Designing a minibinder for the Myxococcus xanthus protein MXAN_1931

On the nucleoid-associated protein MXAN_1931, the binder covers two helical stretches and their neighbouring loops. One stretch is largely hydrophobic, with leucine, isoleucine and phenylalanine side chains. The other mixes polar, charged and nonpolar residues and leads into a glycine-rich loop.

Target: MPGVDLNYFIRQANKLTEKIEERKQQLAEESVEAKAGDGRVTVVANGIQEIRSIKIDKEAIDPNDTSMLEDLITAAVNAALASSRQHMQRELAKISGGVKIPGIT

The 88-residue starting binder: SNVFAKPLQEFENFKDAVQALQAGESFARVIRSLRSVLSRLRSQLRSLRRQLRRSDDEEEREDLRIAIRFAENLIDIIEGFIEAIESQ

The two are predicted to dock like this:
């Protein structure tokens, strides 16, 4: 009632937002990896869903049939992006779930 | 297991409502937006608790606990925010 300060709540919401944005910046420097074809294609993404590298085992390359390699790349890219998205979302949920606004609970 | 996506979207919606309040949006419209966020979060929380009761995969269970804690805390924050706005 008299002790409820809207400006305080606004500042705490903004502080939480800042913590989340800081974690997202850190996630850009973290990596996840996915493989397809028993390791013949390896894809690395960062924690904000950007592909950083694709490595293809030379023996996975068949110049007469590119469809298998294309499928492996697609699978590895999609897996890397899914892992990146889940990692980011889990990390952001941890920050938000661990922050309490004093006087609310 | 994308148990985080819906609750995190509601945090974005909460953030948008706070920004609208700071930009001069009416208290009534902000409260209406926050109550809509609460309604969806409560539905999501019930679903997450149901999934946790049925899960026997420890990785999935840990993710569900994280998502549940997040949704519960966000609900508490939003309820406090509404109370603060209504006391103005």
């Amino acid at each position: 009632m008299p002790g409820v300060d809207l400006n305080y709540f606004i500042r705490q919401a903004n502080k939480l937002t800042e913590k989340i944005e800081e974690r997202k910046q850190q996630l850009a420097e973290e990596s996840v990896e996915a493989k397809a074809g028993d390791g013949r294609v390896t894809v690395v993404a960062n924690g904000i869903q950007e592909i950083r590298s694709i490595k293809i085992d030379k023996e996975a390359i068949d110049p007469n049939d590119t469809s298998m390699l294309e499928d492996l790349i697609t699978a590895a890219v999609n897996a890397a992006l899914a892992s990146s998205r889940q990692h980011m979302q889990r990390e952001l949920a941890k920050i938000s779930g661990g922050v309490k606004i004093p006087g609310i609970t | 297991s994308n148990v985080f996506a819906k609750p995190l979207q509601e945090f974005e919606n909460f953030k948008d409502a706070v920004q609208a309040l700071q930009a001069g949006e009416s208290f009534a419209r902000v409260i209406r937006s926050l109550r809509s966020v609460l309604s969806r979060l409560r539905s999501q929380l019930r679903s997450l608790r149901r999934q946790l009761r049925r899960s026997d995969d420890e990785e999935e269970r840990e993710d569900l606990r994280i998502a549940i804690r997040f949704a519960e805390n966000l609900i508490d924050i939003i309820e406090g925010f509404i109370e603060a706005i209504e006391s103005q």

Every structure and outcome here comes from computation, with no affinity measured. Each step alters the incumbent, the best design so far, and is compared with it.

1. What happens with Gln88Ile, at the binder's last residue, which rests against target Leu6? Predicted affinity falls, and the starting design stays. Isoleucine still meets Leu6, but binder Asn73 loses its hydrogen bond to the backbone of target Gly97, so the cost may arise elsewhere.

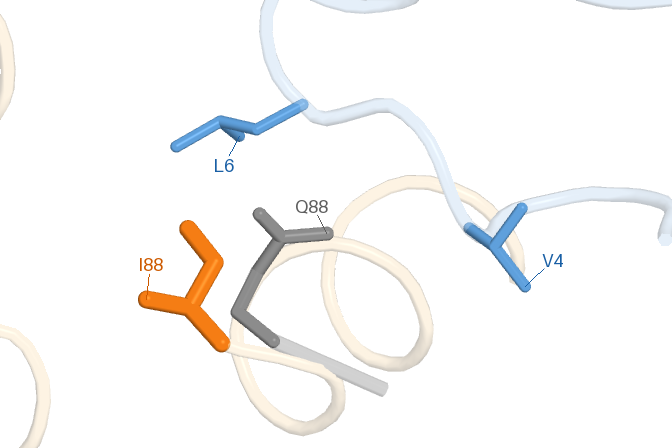
Gln88Ile beside target Val4 and Leu6, with the old side chain gray, the new one orange and target residues blue. These views use one predicted model apiece and draw its polar contacts as dashes; the text goes by what most predictions agree on, which may be fewer bonds.

2. Binder Phe11, in helix 1, lies against target Leu16 and Ile20, so what does Phe11Tyr do? Predicted affinity rises slightly, making this the incumbent. Tyrosine keeps those contacts and hydrogen-bonds to target Thr17. Its hydroxyl probably suits the polar edge of this hydrophobic patch.

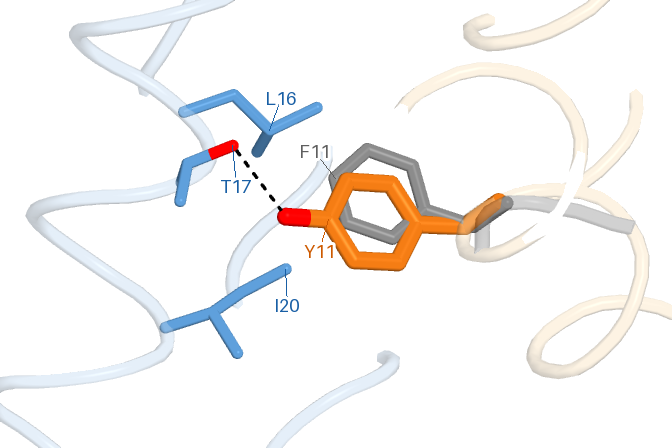
Phe11Tyr with target Leu16, Thr17 and Ile20.

3. How does the binder fare with Glu12Asp and Gln22Leu, when Glu12 has no lasting target contact and Gln22 touches target Ile10? Predicted affinity is lower, and both are dropped. Asp12 finds no steady partner, Leu22 still meets Ile10, and binder Val18 loses target Ala13. Neither change can be blamed alone.

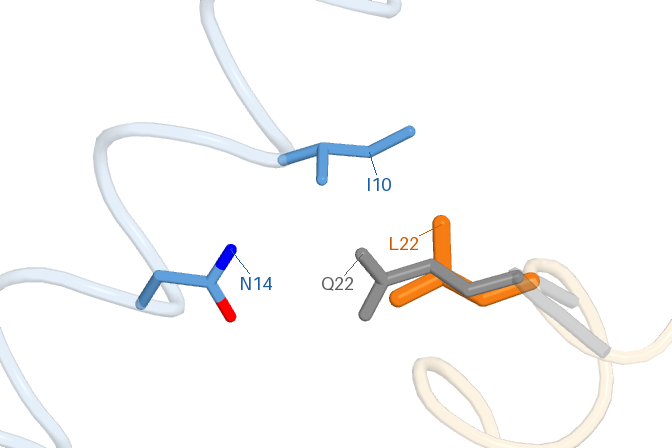
Gln22Leu with target Ile10 and Asn14.

4. What about Asn73Asp in binder helix 3, where asparagine now hydrogen-bonds to the backbone of target Ser96? The change is kept, with slightly higher predicted affinity. Aspartate both hydrogen-bonds to Ser96 and nestles against it, perhaps because a carboxylate is a stronger acceptor than an amide.

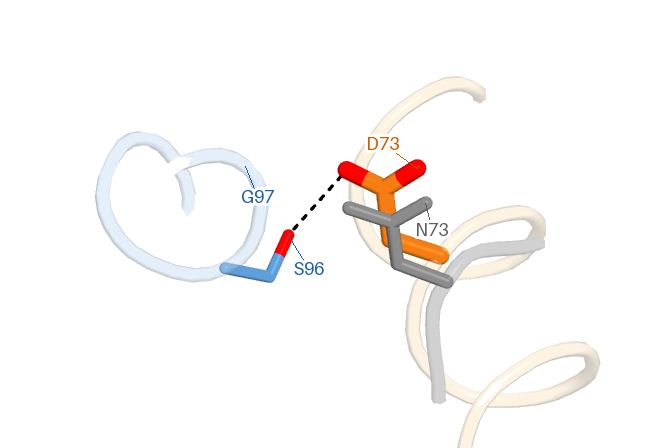
Asn73Asp with target Ser96 and Gly97.

5. Binder Lys15 leans on target Thr17; what follows from reversing its charge with Lys15Asp? Predicted affinity falls, so lysine stays. Aspartate hydrogen-bonds to Thr17, but binder Ile66 and Ile77 lose target Ala93 and Ile101, respectively. New polar contacts may not repay the lost hydrophobic ones.

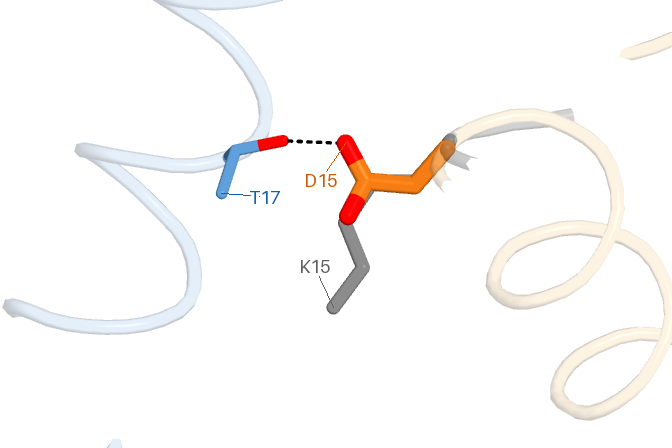
Lys15Asp with target Thr17.

6. What does Phe70Leu do to a binder position that covers target Ala93 and Ser96? It lowers predicted affinity and is discarded. Leucine reaches the same residues, but binder Asp73 loses its hydrogen bond to Ser96. The broad aromatic ring may support this region better.

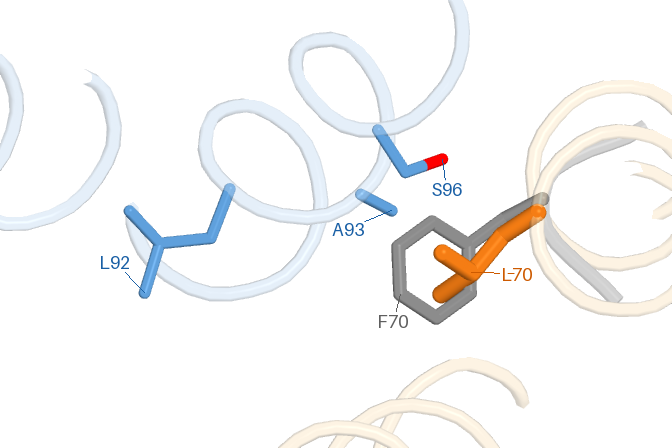
Phe70Leu with target Leu92, Ala93 and Ser96.

7. Binder Phe4 spans target Gln89, Arg90 and Ala93, sharing Ala93 with binder Phe70, so what comes of pairing Phe4Ile with Phe70Gln? Predicted affinity falls sharply, and the incumbent stands. Ile4 retains only Gln89, while Gln70 hydrogen-bonds to Gln89 and touches Ala93. Removing both rings probably buries less surface, though their shares cannot be separated.

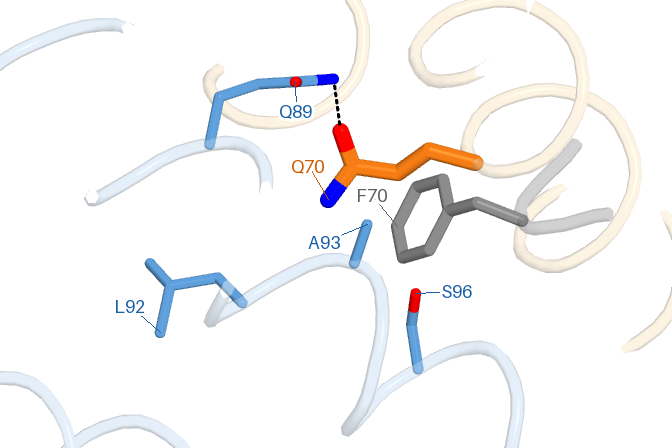
Phe70Gln with target Gln89, Leu92, Ala93 and Ser96.

8. What is the effect of Gly80Met, where the binder's glycine only grazes target Phe9 and Ile104? Predicted affinity is essentially unchanged, and glycine remains. Methionine settles against Phe9, but the hydrogen bond from binder Asp73 to target Ser96 disappears, possibly cancelling the gain.

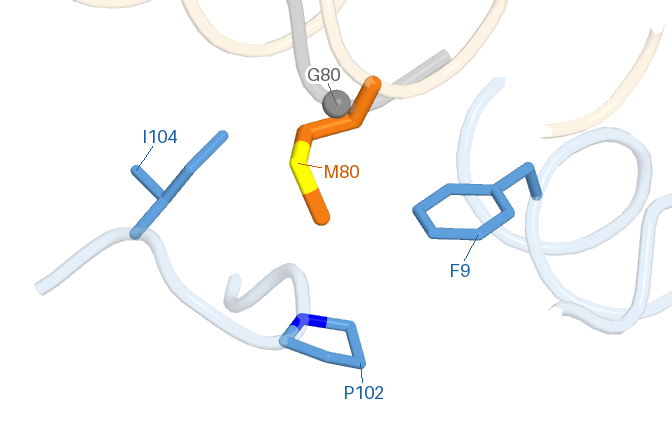
Gly80Met with target Phe9, Pro102 and Ile104.

9. How do Ala23Gly and Ile77Leu fare, given that binder Ala23 has no regular target partner and binder Ile77 touches target Ile101? Predicted affinity rises, and both join the incumbent. Gly23 remains unengaged, while Leu77 meets target Phe9 and Val99 instead. Bridging the target's helix and loop may help, although this step cannot separate the changes.

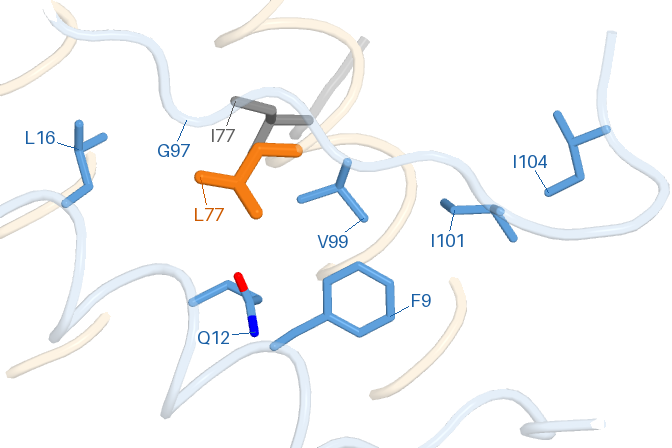
Ile77Leu with target residues including Phe9, Val99 and Ile101.

10. Does Gln22Asn matter, where the binder's glutamine sits against target Ile10? Predicted affinity is slightly lower, so glutamine stays. Asparagine, one methylene shorter, only brushes Ile10, suggesting that reach counts here.

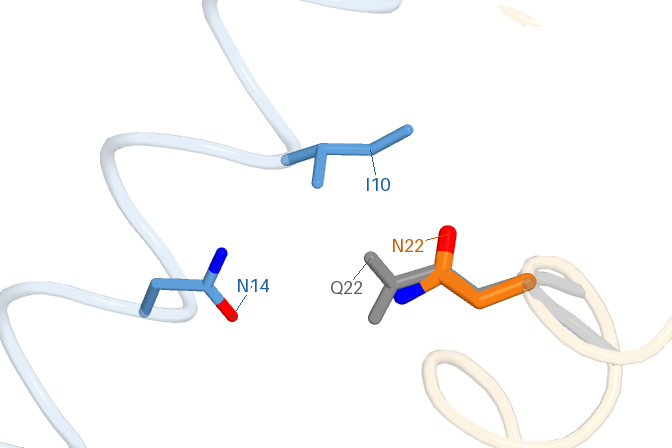
Gln22Asn with target Ile10 and Asn14.

11. What if Phe4Leu accompanies Asp63Glu, replacing the binder's ring over target Gln89, Arg90 and Ala93 and its salt-bridge partner for Arg90? Predicted affinity is far lower, and neither is kept. Glu63 preserves the bridge, but binder Leu4 and Ile66 both lack contact with Ala93. Poorer coverage of that alanine may contribute.

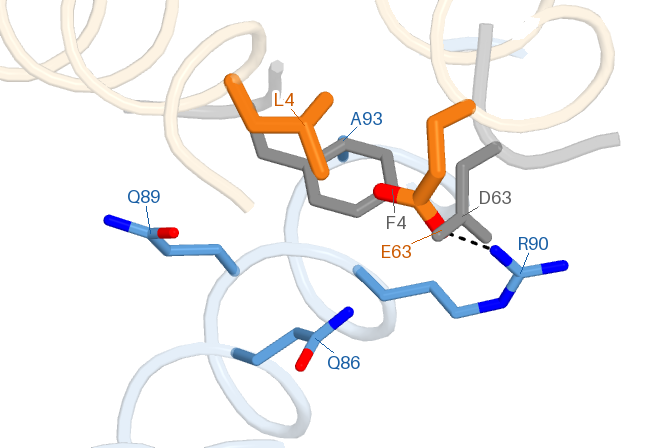
Phe4Leu and Asp63Glu with target Gln86, Gln89, Arg90 and Ala93.

12. Binder Leu8 touches target Gln89 and Leu92, and binder Ile66 touches target Ala93 and Lys94; what do Leu8Phe and Ile66Leu bring? Predicted affinity falls, leaving the incumbent in place. Both positions keep their partners, and Leu66 adds target Arg90. However, binder Asp73 loses its hydrogen bond to target Ser96 and its contact with target Gly98, so the pair may disturb the fit along the loop.

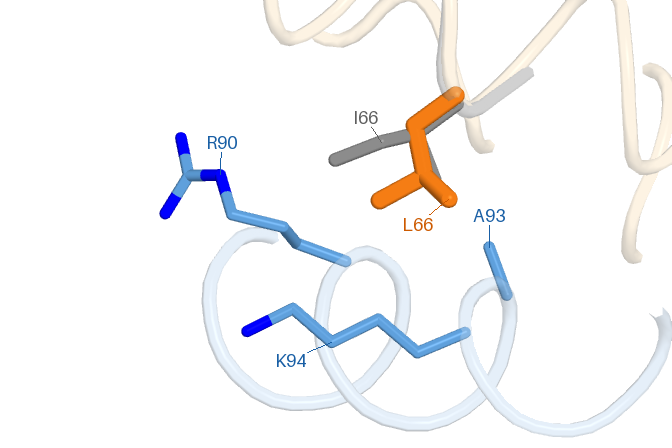
Ile66Leu with target Arg90, Ala93 and Lys94.

13. With binder Lys15 now only skimming target Thr17, what does Lys15Thr do? Lysine stays, because predicted affinity is lower. Threonine's contact with Thr17 is just as faint, so local contacts do not explain the result.

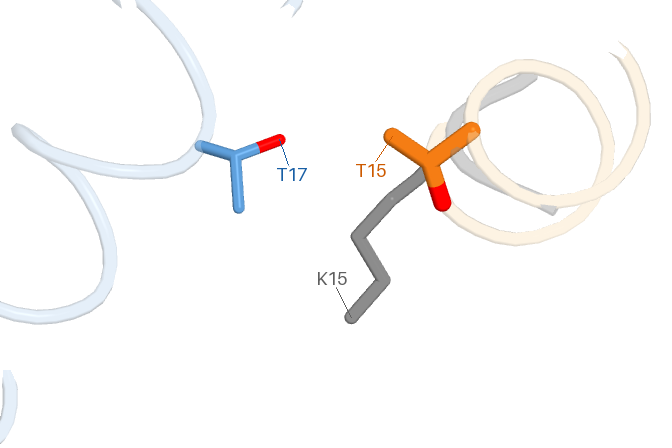
Lys15Thr with target Thr17.

14. What happens when Leu77Ile restores the binder's original residue where leucine meets target Phe9 and Val99? Predicted affinity falls, and leucine is retained. Isoleucine trades those partners for target Ile101. Since binder Gly23 is still present, this supports leucine's role in step 9: branching farther from the backbone probably fits better.

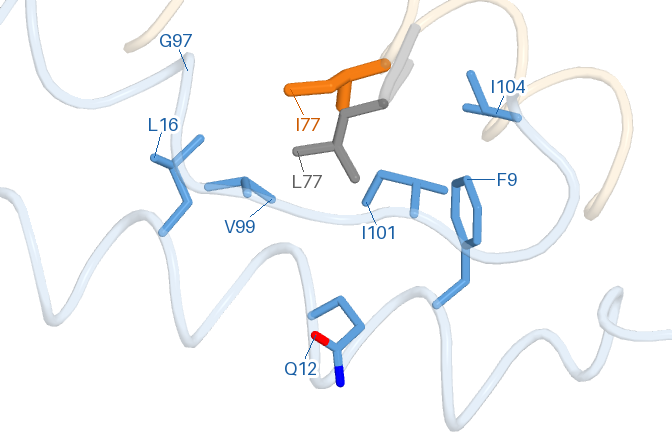
Leu77Ile with target residues including Phe9, Val99 and Ile101.

15. How does Asp63Glu fare alone, at the binder's salt bridge with target Arg90? Predicted affinity is lower, and aspartate stays. Glutamate keeps the bridge, but binder Asp73 loses its hydrogen bond to target Ser96, so the extra length may shift the fit. The larger fall in step 11 suggests that Phe4Leu carries a cost of its own.

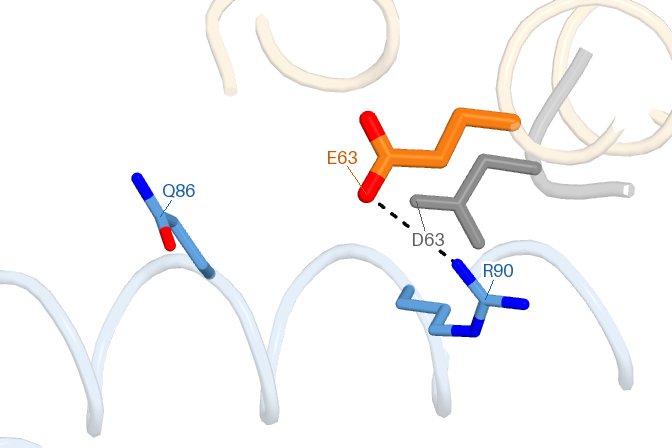
Asp63Glu with target Gln86 and Arg90.

The best design comes from step 9 and carries Phe11Tyr, Ala23Gly, Asn73Asp and Ile77Leu. Its predicted affinity is far higher than the starting binder's, and its interface is modelled with confidence.

Final binder: SNVFAKPLQEYENFKDAVQALQGGESFARVIRSLRSVLSRLRSQLRSLRRQLRRSDDEEEREDLRIAIRFAEDLIDLIEGFIEAIESQ

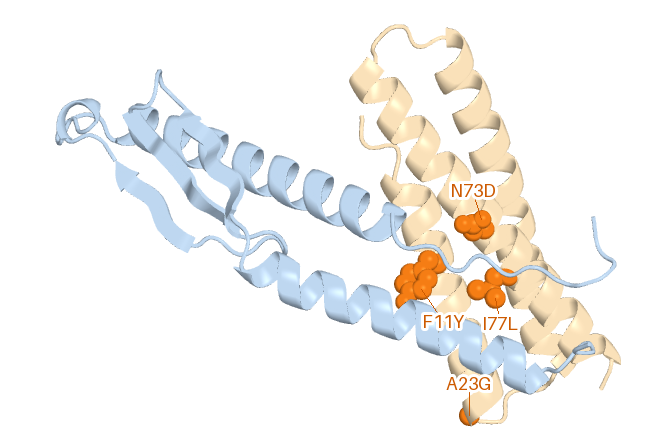
The final complex, with the target pale blue, the binder pale orange and side chains that differ from the start as orange spheres.

On the target's hydrophobic helix, the predictions favor leucine at binder position 77, linking target Phe9 to Val99 in the loop, and tyrosine at position 11, covering target Leu16 and Ile20 while bonding to Thr17. Binder Phe14, Val18, Leu21, Phe81 and Ala84 complete this nonpolar face, though none is varied here.

Along the other helix and its loop, they favor aromatic rings at binder positions 4 and 70, around target Ala93. They also prefer short acidic side chains at binder positions 63 and 73, facing target Arg90 and Ser96, respectively.

The predictions argue against shrinking those rings, lengthening binder Asp63, or making the replacements tried for binder Lys15, Gln22 and Gln88. They also caution against judging a change by one new contact, since a local gain often comes with losses elsewhere on this surface.